Engineer: The target is a spore coat protein U/FanG domain-containing protein from Alphaproteobacteria, possibly just one domain of it. The site lies mostly along its strands, with some neighboring loops.

The target sequence is: MFKTLISGAAASGTALIAAGLLAASPAAAATATGTLAVSATVTANCTVSTSALAFGNVDVTAGTNVDSTGGLSVTCTNGTAWAASAGVGTGTGATFANRKMANGSNLLNYNIYTTSARTTVWGDGTASTATIGGTGSGSAQSVTVYGRVGSGQTSLPAGAYADTVAVTVTY

The starting minibinder, 69 residues long, is: KKTILVLFAGASENFAEFFKDEDVMVKRIRRAYRAAGKNITEEQAKKVYESAKRNGGSFSAIFSDFPNQ

Structure prediction before any mutation:
């Protein structure tokens, strides 16, 4: 008597209350999900400018070298390896060993070096010259180049001497 | 590999004197590019001249993707 009545009636009454509370759990919203494929490619890029190598006034009778500096400003994409080579310039008879600034037919010997010691000529990697290399950071990188006008060029007349050197940056 | 050709100037004095004569500087610029294996037009060389003159004789790469010739 007790177990039969309790099983039938109690199960119905208790189950309705418990079912009501468990039904509140489906209030969590169902969601559908998918994917959108997105892609991009960051390309390697560089920009370059130069600052002039200006020696100022050169006294060819002073018996001393005249040293100065110029530079590159290289901006490459982060992680992009780059190399800068320099030509001989446009002075008549210029070589990597002996570059020339011109004032008409008058030639003032000079050179450009990779270090402040002025022992390694900046060139294209031939004839014992070196290139200048670096790795881009995404920001401008300043590189100093070192110039020298050698002493003892006492035959040259006064005037403005200049040269233009082609610089090739490879990346 | 990509390349950029930029000019680098050396002088015993101020570059302003050299930039006063456009025709002389345009010829120098074309010669320097030619020595590096690039043929540029006179109009392109004038653009290089004008940029360098604005920047006190400092050159920037204006034509960064010149074809090898």
């Amino acid at each position: 008597m007790f177990k039969t009545l309790i099983s039938g009636a109690a199960a119905s009454g208790t189950a309705l209350i418990a079912a009501g509370l468990l039904a509140a759990s489906p209030a969590a919203a169902a969601t559908a999900t998918g994917t959108l494929a997105v892609s991009a490619t960051v390309t390697a890029n560089c920009t370059v400018s130069t600052s002039a190598l200006a020696f100022g006034n050169v006294d060819v009778t002073a018996g001393t070298n005249v040293d100065s500096t110029g530079g590159l400003s290289v901006t490459c994409t982060n992680g992009t390896a780059w190399a800068a080579s320099a030509g001989v310039g446009t002075g008549t008879g210029a070589t990597f060993a002996n570059r020339k600034m011109a004032n008409g037919s008058n030639l003032l010997n000079y050179n450009i070096y990779t270090t402040s010691a002025r022992t390694t000529v900046w060139g294209d990697g031939t004839a014992s010259t070196a290139t200048i290399g670096g790795t881009g950071s995404g920001s401008a990188q300043s590189v100093t180049v070192y110039g020298r006008v050698g002493s003892g060029q006492t035959s040259l007349p006064a005037g403005a001497y200049a040269d233009t050197v082609a610089v090739t940056v490879t990346y | 590999k990509k390349t950029i050709l930029v000019l680098f100037a050396g002088a015993s004095e101020n570059f302003a004197e050299f930039f006063k004569d456009e025709d002389v500087m345009v010829k120098r610029i074309r010669r320097a590019y030619r020595a590096a294996g690039k043929n540029i037009t006179e109009e392109q060389a004038k653009k290089v001249y004008e940029s360098a003159k604005r920047n006190g004789g400092s050159f920037s790469a204006i034509f960064s993707d010149f074809p090898n010739q």

How do they fit together?

Analyst: All structures and binding effects here come from computation rather than measurement. The binder's first strand makes backbone hydrogen bonds along the target's Y161 to Y171 stretch, and to L53 and F55. Two helices rest against the target, and a later binder loop pairs with target V48 and T50. Each step is compared with the template, meaning the best design so far.

Engineer: What does A to W at position 32, in the binder's second helix, do?

Analyst: A32 rests against target T164. The mutation is predicted to destabilize the complex. No reliable pose emerges, perhaps because the indole ring needs more room than the helix leaves.

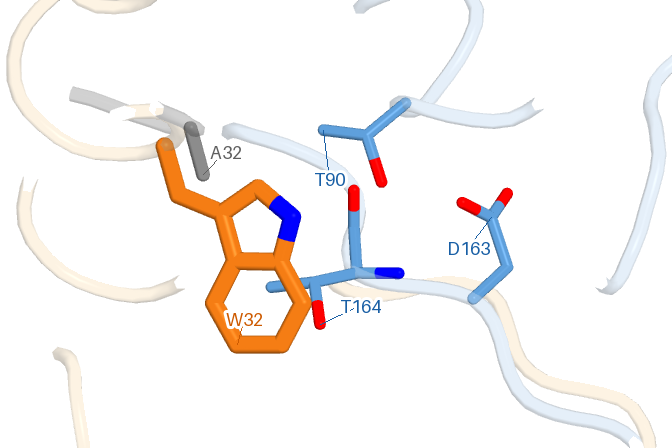
A to W at position 32, overlaid on the earlier pose, with the old side chain gray, the new one orange, and target T90, D163 and T164 blue. In every panel, a dashed line is a polar contact in that particular model; the discussion ignores those that don't recur across predictions.

Engineer: And F to D at position 8, in the first strand?

Analyst: F8 sits among target T50, L53, G70, I112, W122, V145 and V165, pairing its backbone with V165. Aspartate is predicted to destabilize the complex, and the binder's placement becomes uncertain. Burying a charge in that largely hydrophobic pocket is probably costly.

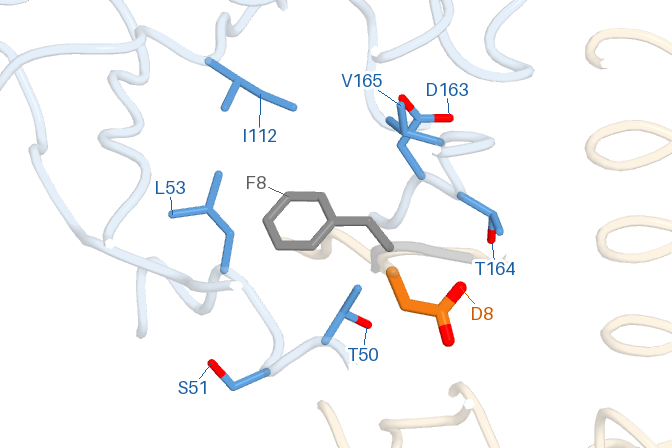
F to D at position 8, overlaid on the earlier pose, with target T50, L53, I112 and V165.

Engineer: What about A to Q at position 36, in the second helix?

Analyst: A36 only grazes target A166. Predicted stability is essentially unchanged, so the template stays. Glutamine lies more fully against A166, apparently to little benefit.

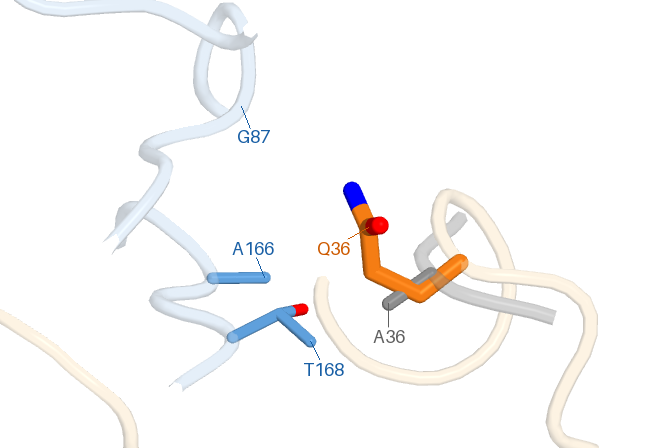
A to Q at position 36, with target G87, A166 and T168.

Engineer: How does A to L at position 32 fare?

Analyst: This again replaces the alanine against target T164, and it is predicted to destabilize the complex greatly. The binder cannot be placed with confidence. Taken with tryptophan, leucine suggests that this spot needs a small side chain.

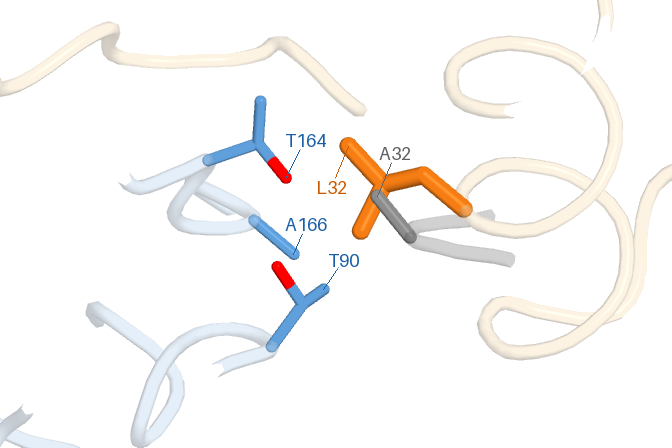
A to L at position 32, with target T90, T164 and A166.

Engineer: Back on the strand, what about V to Y at position 6?

Analyst: V6 touches target T50 and V167 and pairs with the V167 backbone. The prediction is a destabilized complex, with no dependable pose. Tyrosine may be too large to fit between those target strands.

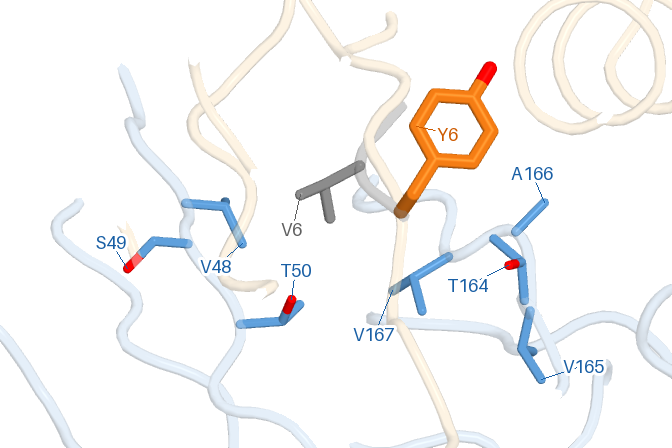
V to Y at position 6, overlaid on the earlier pose, with target V48, T50 and V167.

Engineer: What comes of F to L at position 18, in the first helix?

Analyst: F18 covers target A160, Y161 and A162. Leucine is predicted to leave stability about the same and is not kept. It retains only the A162 contact, so the ring's wider reach seems dispensable.

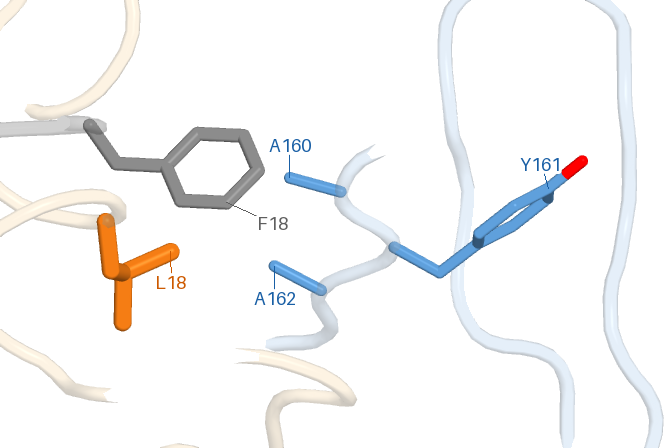
F to L at position 18, with target A160, Y161 and A162.

Engineer: And S to K at position 60, in the later loop?

Analyst: S60 just brushes target V48 and S49. Lysine is predicted to stabilize the complex, and this variant becomes the template. K60 lies against S49, where its longer chain may offer more packing surface.

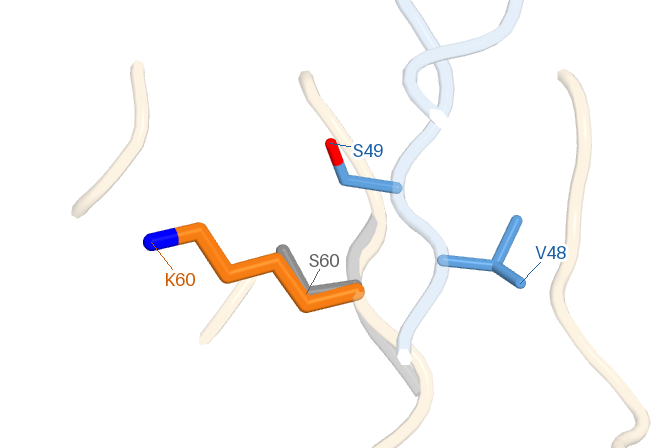
S to K at position 60, with target V48 and S49.

Engineer: What does A to Q at position 35 do?

Analyst: A35, in the second helix, has no lasting target contact. The modelled complex is about as stable as before, so alanine stays. Glutamine hydrogen bonds to the backbone of target G89, and binder I4 gains contact with target V48. An exposed hydrogen bond may do little more than replace one with water.

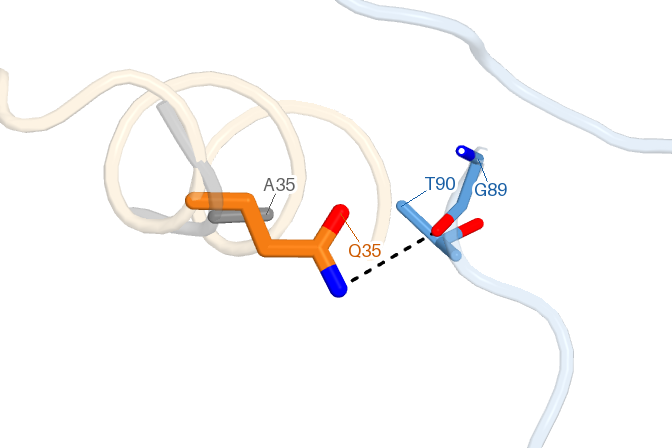
A to Q at position 35, with target G89 and T90.

Engineer: How about K to G at position 60?

Analyst: Removing the lysine that lies against target S49 is predicted to destabilize the complex. Glycine hardly reaches V48 and S49, and binder V6 loses contact with target V48. Reduced packing or a floppier loop could be responsible.

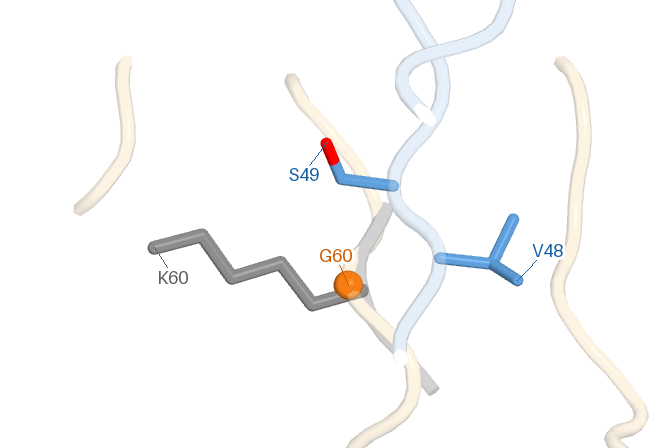
K to G at position 60, with target V48 and S49.

Engineer: And S to V at position 12, just past the strand?

Analyst: S12 touches target Y161, pairs with its backbone, and hydrogen bonds to that backbone through its side chain. Valine is predicted to destabilize the complex. It keeps the pairing and reaches target F55, V58, M101 and Y161, while binder I4 gains contact with target V48. The lost hydroxyl bond may matter more than this added packing.

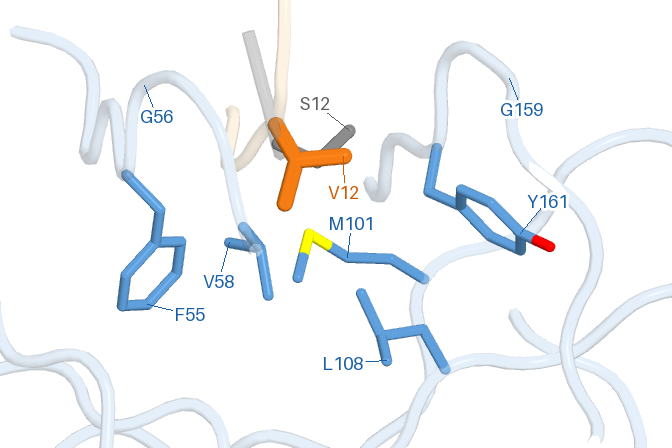
S to V at position 12, with target F55, V58, M101 and Y161.

Engineer: This step combines R to Y at position 28 with R to K at position 31. What happens?

Analyst: Both sit in the second helix, R28 against target T164 and R31 against target T90. Together the mutations are predicted to stabilize the complex, and both join K60 in the template. Y28 touches T164 and makes a backbone hydrogen bond to it, while K31 touches T90 and hydrogen bonds to its backbone.

The pose also shifts. Binder K1 takes over K2's hydrogen bonds to target A44 and Y171, and binder L5 now pairs with target V167. The strand's register, meaning which residue pairs with which, has moved by one. The gain may come from the helix contacts or from this shift, and neither mutation can be credited alone.

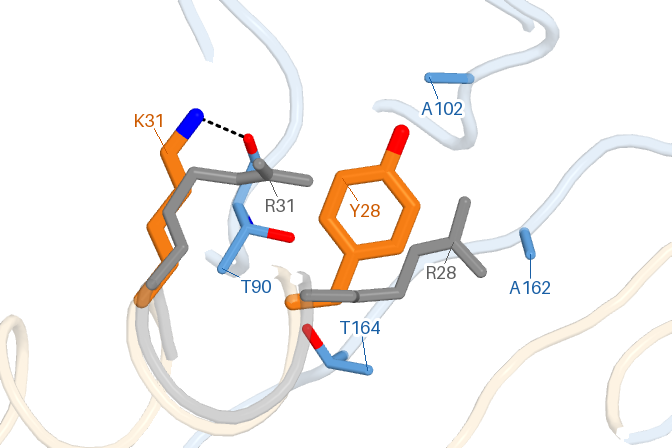
R to Y at position 28 and R to K at position 31, with target T90, A102, A162 and T164.

Engineer: What about K to L at position 1 together with L to F at position 5?

Analyst: K1 bonds to target A44 and Y171, and L5 nestles among target V48, S49, T50 and V167. The pair is predicted to destabilize the complex strongly. L1 meets target T170, F5 meets target A166, and binder K2 reclaims the bonds to A44 and Y171. The strand appears to slip back to its earlier register, though either mutation could be the cause.

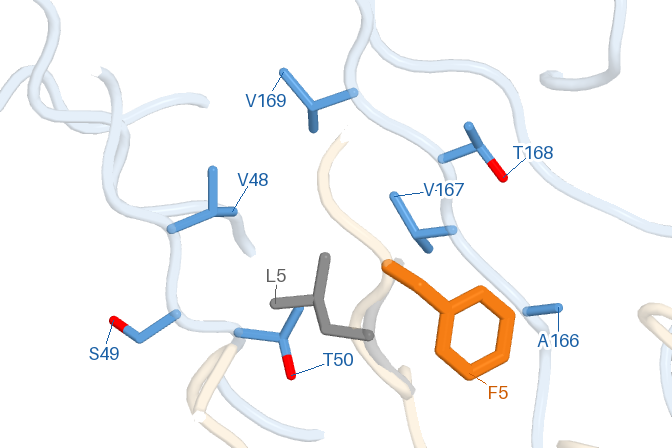
L to F at position 5, with target V48, T50, A166 and V167.

Engineer: And K to R at position 60?

Analyst: In this template, K60 only skims target V48 and S49. Arginine is predicted to destabilize the complex severely. It lies against S49, but the pose shifts and binder K2 again takes K1's bonds. Neither positive charge nor touching S49 is evidently enough, and the local contacts do not explain the preference for lysine.

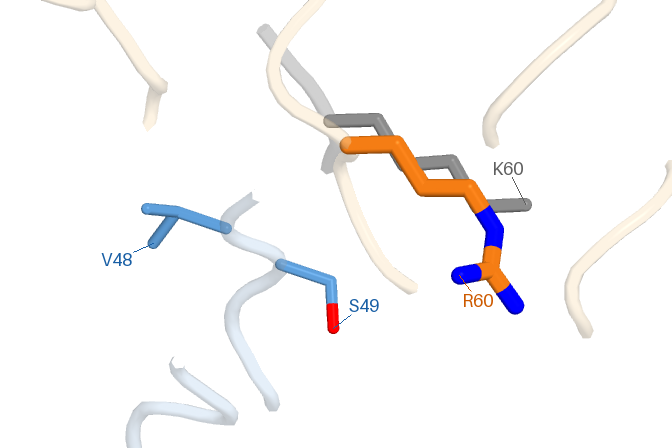
K to R at position 60, with target V48 and S49.

Engineer: What does N to I at position 68, near the binder's tail end, do?

Analyst: N68 makes no consistent contact with the target. A large destabilization is predicted. Isoleucine settles on target T168, while binder K2 leaves T168 and resumes its earlier bonds. The new contact may compete with the strand's preferred arrangement.

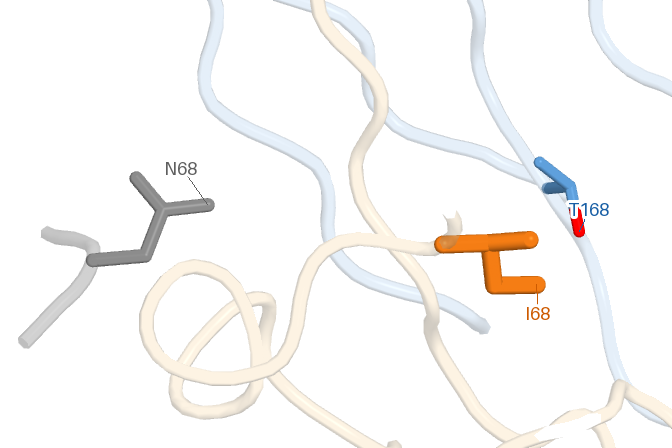
N to I at position 68, with the old binder overlaid on the new pose beside target T168.

Engineer: How does A to S at position 36 turn out?

Analyst: A36 now lightly touches target A166 and T168. Serine is predicted to destabilize the complex sharply. It still grazes A166, but binder F8 loses contact with target A162, and binder E13 loses its backbone bond to target N57. Serine favors helices less than alanine or the previously tolerated glutamine, which may contribute.

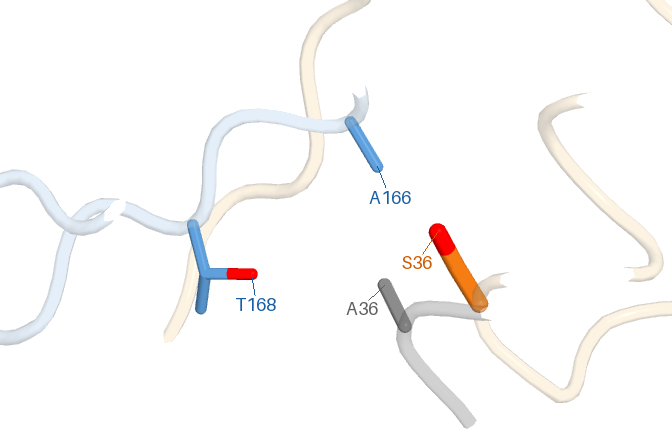
A to S at position 36, with target A166 and T168.

Engineer: And A to F at position 11, at the strand's end?

Analyst: A11 touches target M101 and pairs with target Y161. With phenylalanine, the complex is predicted to be greatly destabilized. No trustworthy pose results, plausibly because the ring crowds a space suited to a methyl group.

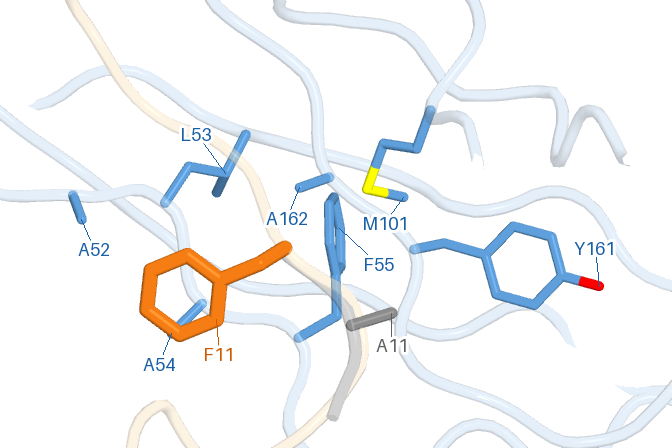
A to F at position 11, with target L53, F55, M101 and Y161.

Engineer: What about F to V at position 59, in the later loop?

Analyst: F59 pairs its backbone with target T50. Valine is predicted to stabilize the complex greatly, and it enters the template. The T50 pairing persists, while binder T3, I4 and E17 gain contacts with target V48, T168 and A160, respectively. Binder L7 loses target A52, F8 loses target A162, and Y28 loses its bond to target T164. The smaller side chain may let the binder settle better, though its own contacts do not explain the gain.

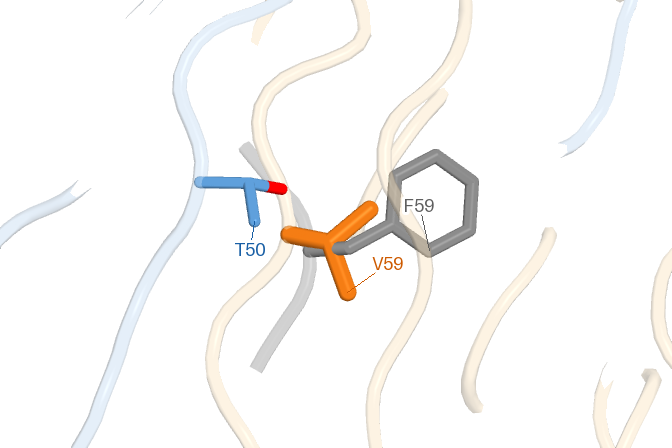
F to V at position 59, with target T50.

Engineer: What happens with I to W at position 4?

Analyst: I4, on the strand, rests on target T168. Tryptophan is predicted to destabilize the complex heavily. It scarcely meets target V167 and T168, and binder E17 loses target A160, although binder Y33 gains contacts with target A166 and V167. The broad ring probably cannot reproduce isoleucine's fit.

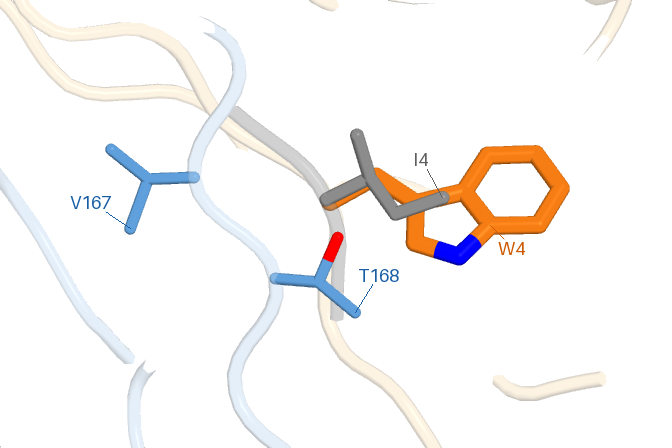
I to W at position 4, with target V167 and T168.

Engineer: And I to Q at position 4?

Analyst: Replacing the same isoleucine on target T168 is again predicted to destabilize the complex greatly. Glutamine only brushes target V167, and binder E17 loses A160, while binder L7 gains target A52 and S58 bonds to target T50. Both replacements suggest a need for isoleucine's compact, beta-branched shape, which suits strands.

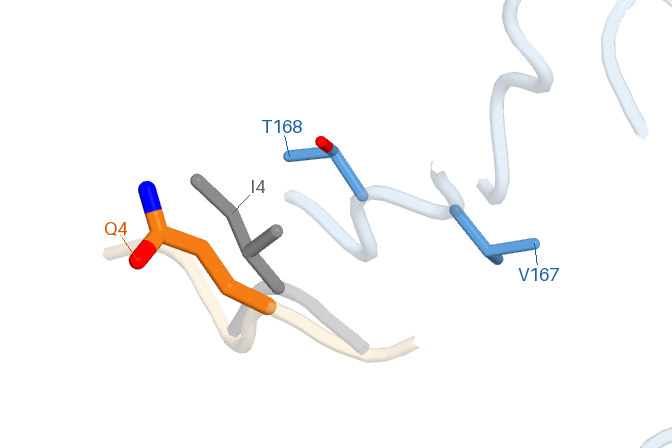
I to Q at position 4, with target V167 and T168.

Engineer: Which design ranks highest overall?

Analyst: The one carrying R to Y at position 28, R to K at position 31, F to V at position 59 and S to K at position 60. Its complex is predicted to be far more stable than the starting one, with a confidently modelled interface.

Its sequence is: KKTILVLFAGASENFAEFFKDEDVMVKYIRKAYRAAGKNITEEQAKKVYESAKRNGGSVKAIFSDFPNQ

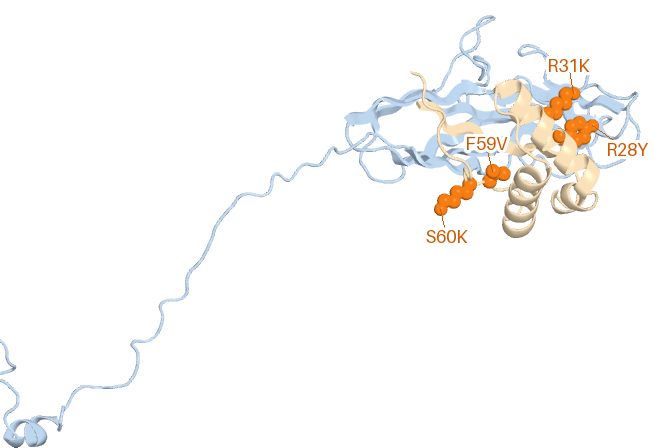
The whole final complex, with the target pale blue, the binder pale orange, and side chains that differ from the start as orange spheres.

Engineer: So what does this target want from a binder?

Analyst: The predictions favor a strand paired along target Y161 to Y171, in the register that places binder K1 at Y171 and A11 at Y161. On the binder, that strand carries beta-branched I4, hydrophobic L5 and L7, and small residues at positions 9 to 11. The second helix does best with alanine at 32, alanine rather than serine at 36, and Y28 and K31 together beside target T90. In the loop along target V48 to T50, the favored residues are V59 and K60.

The predictions argue against bulk at binder positions 4, 11 and 32, charge in the hydrophobic pocket, and glycine or arginine at 60. Added contacts alone are not expected to help, especially when they cost a hydrogen bond or pull the strand out of its favored register.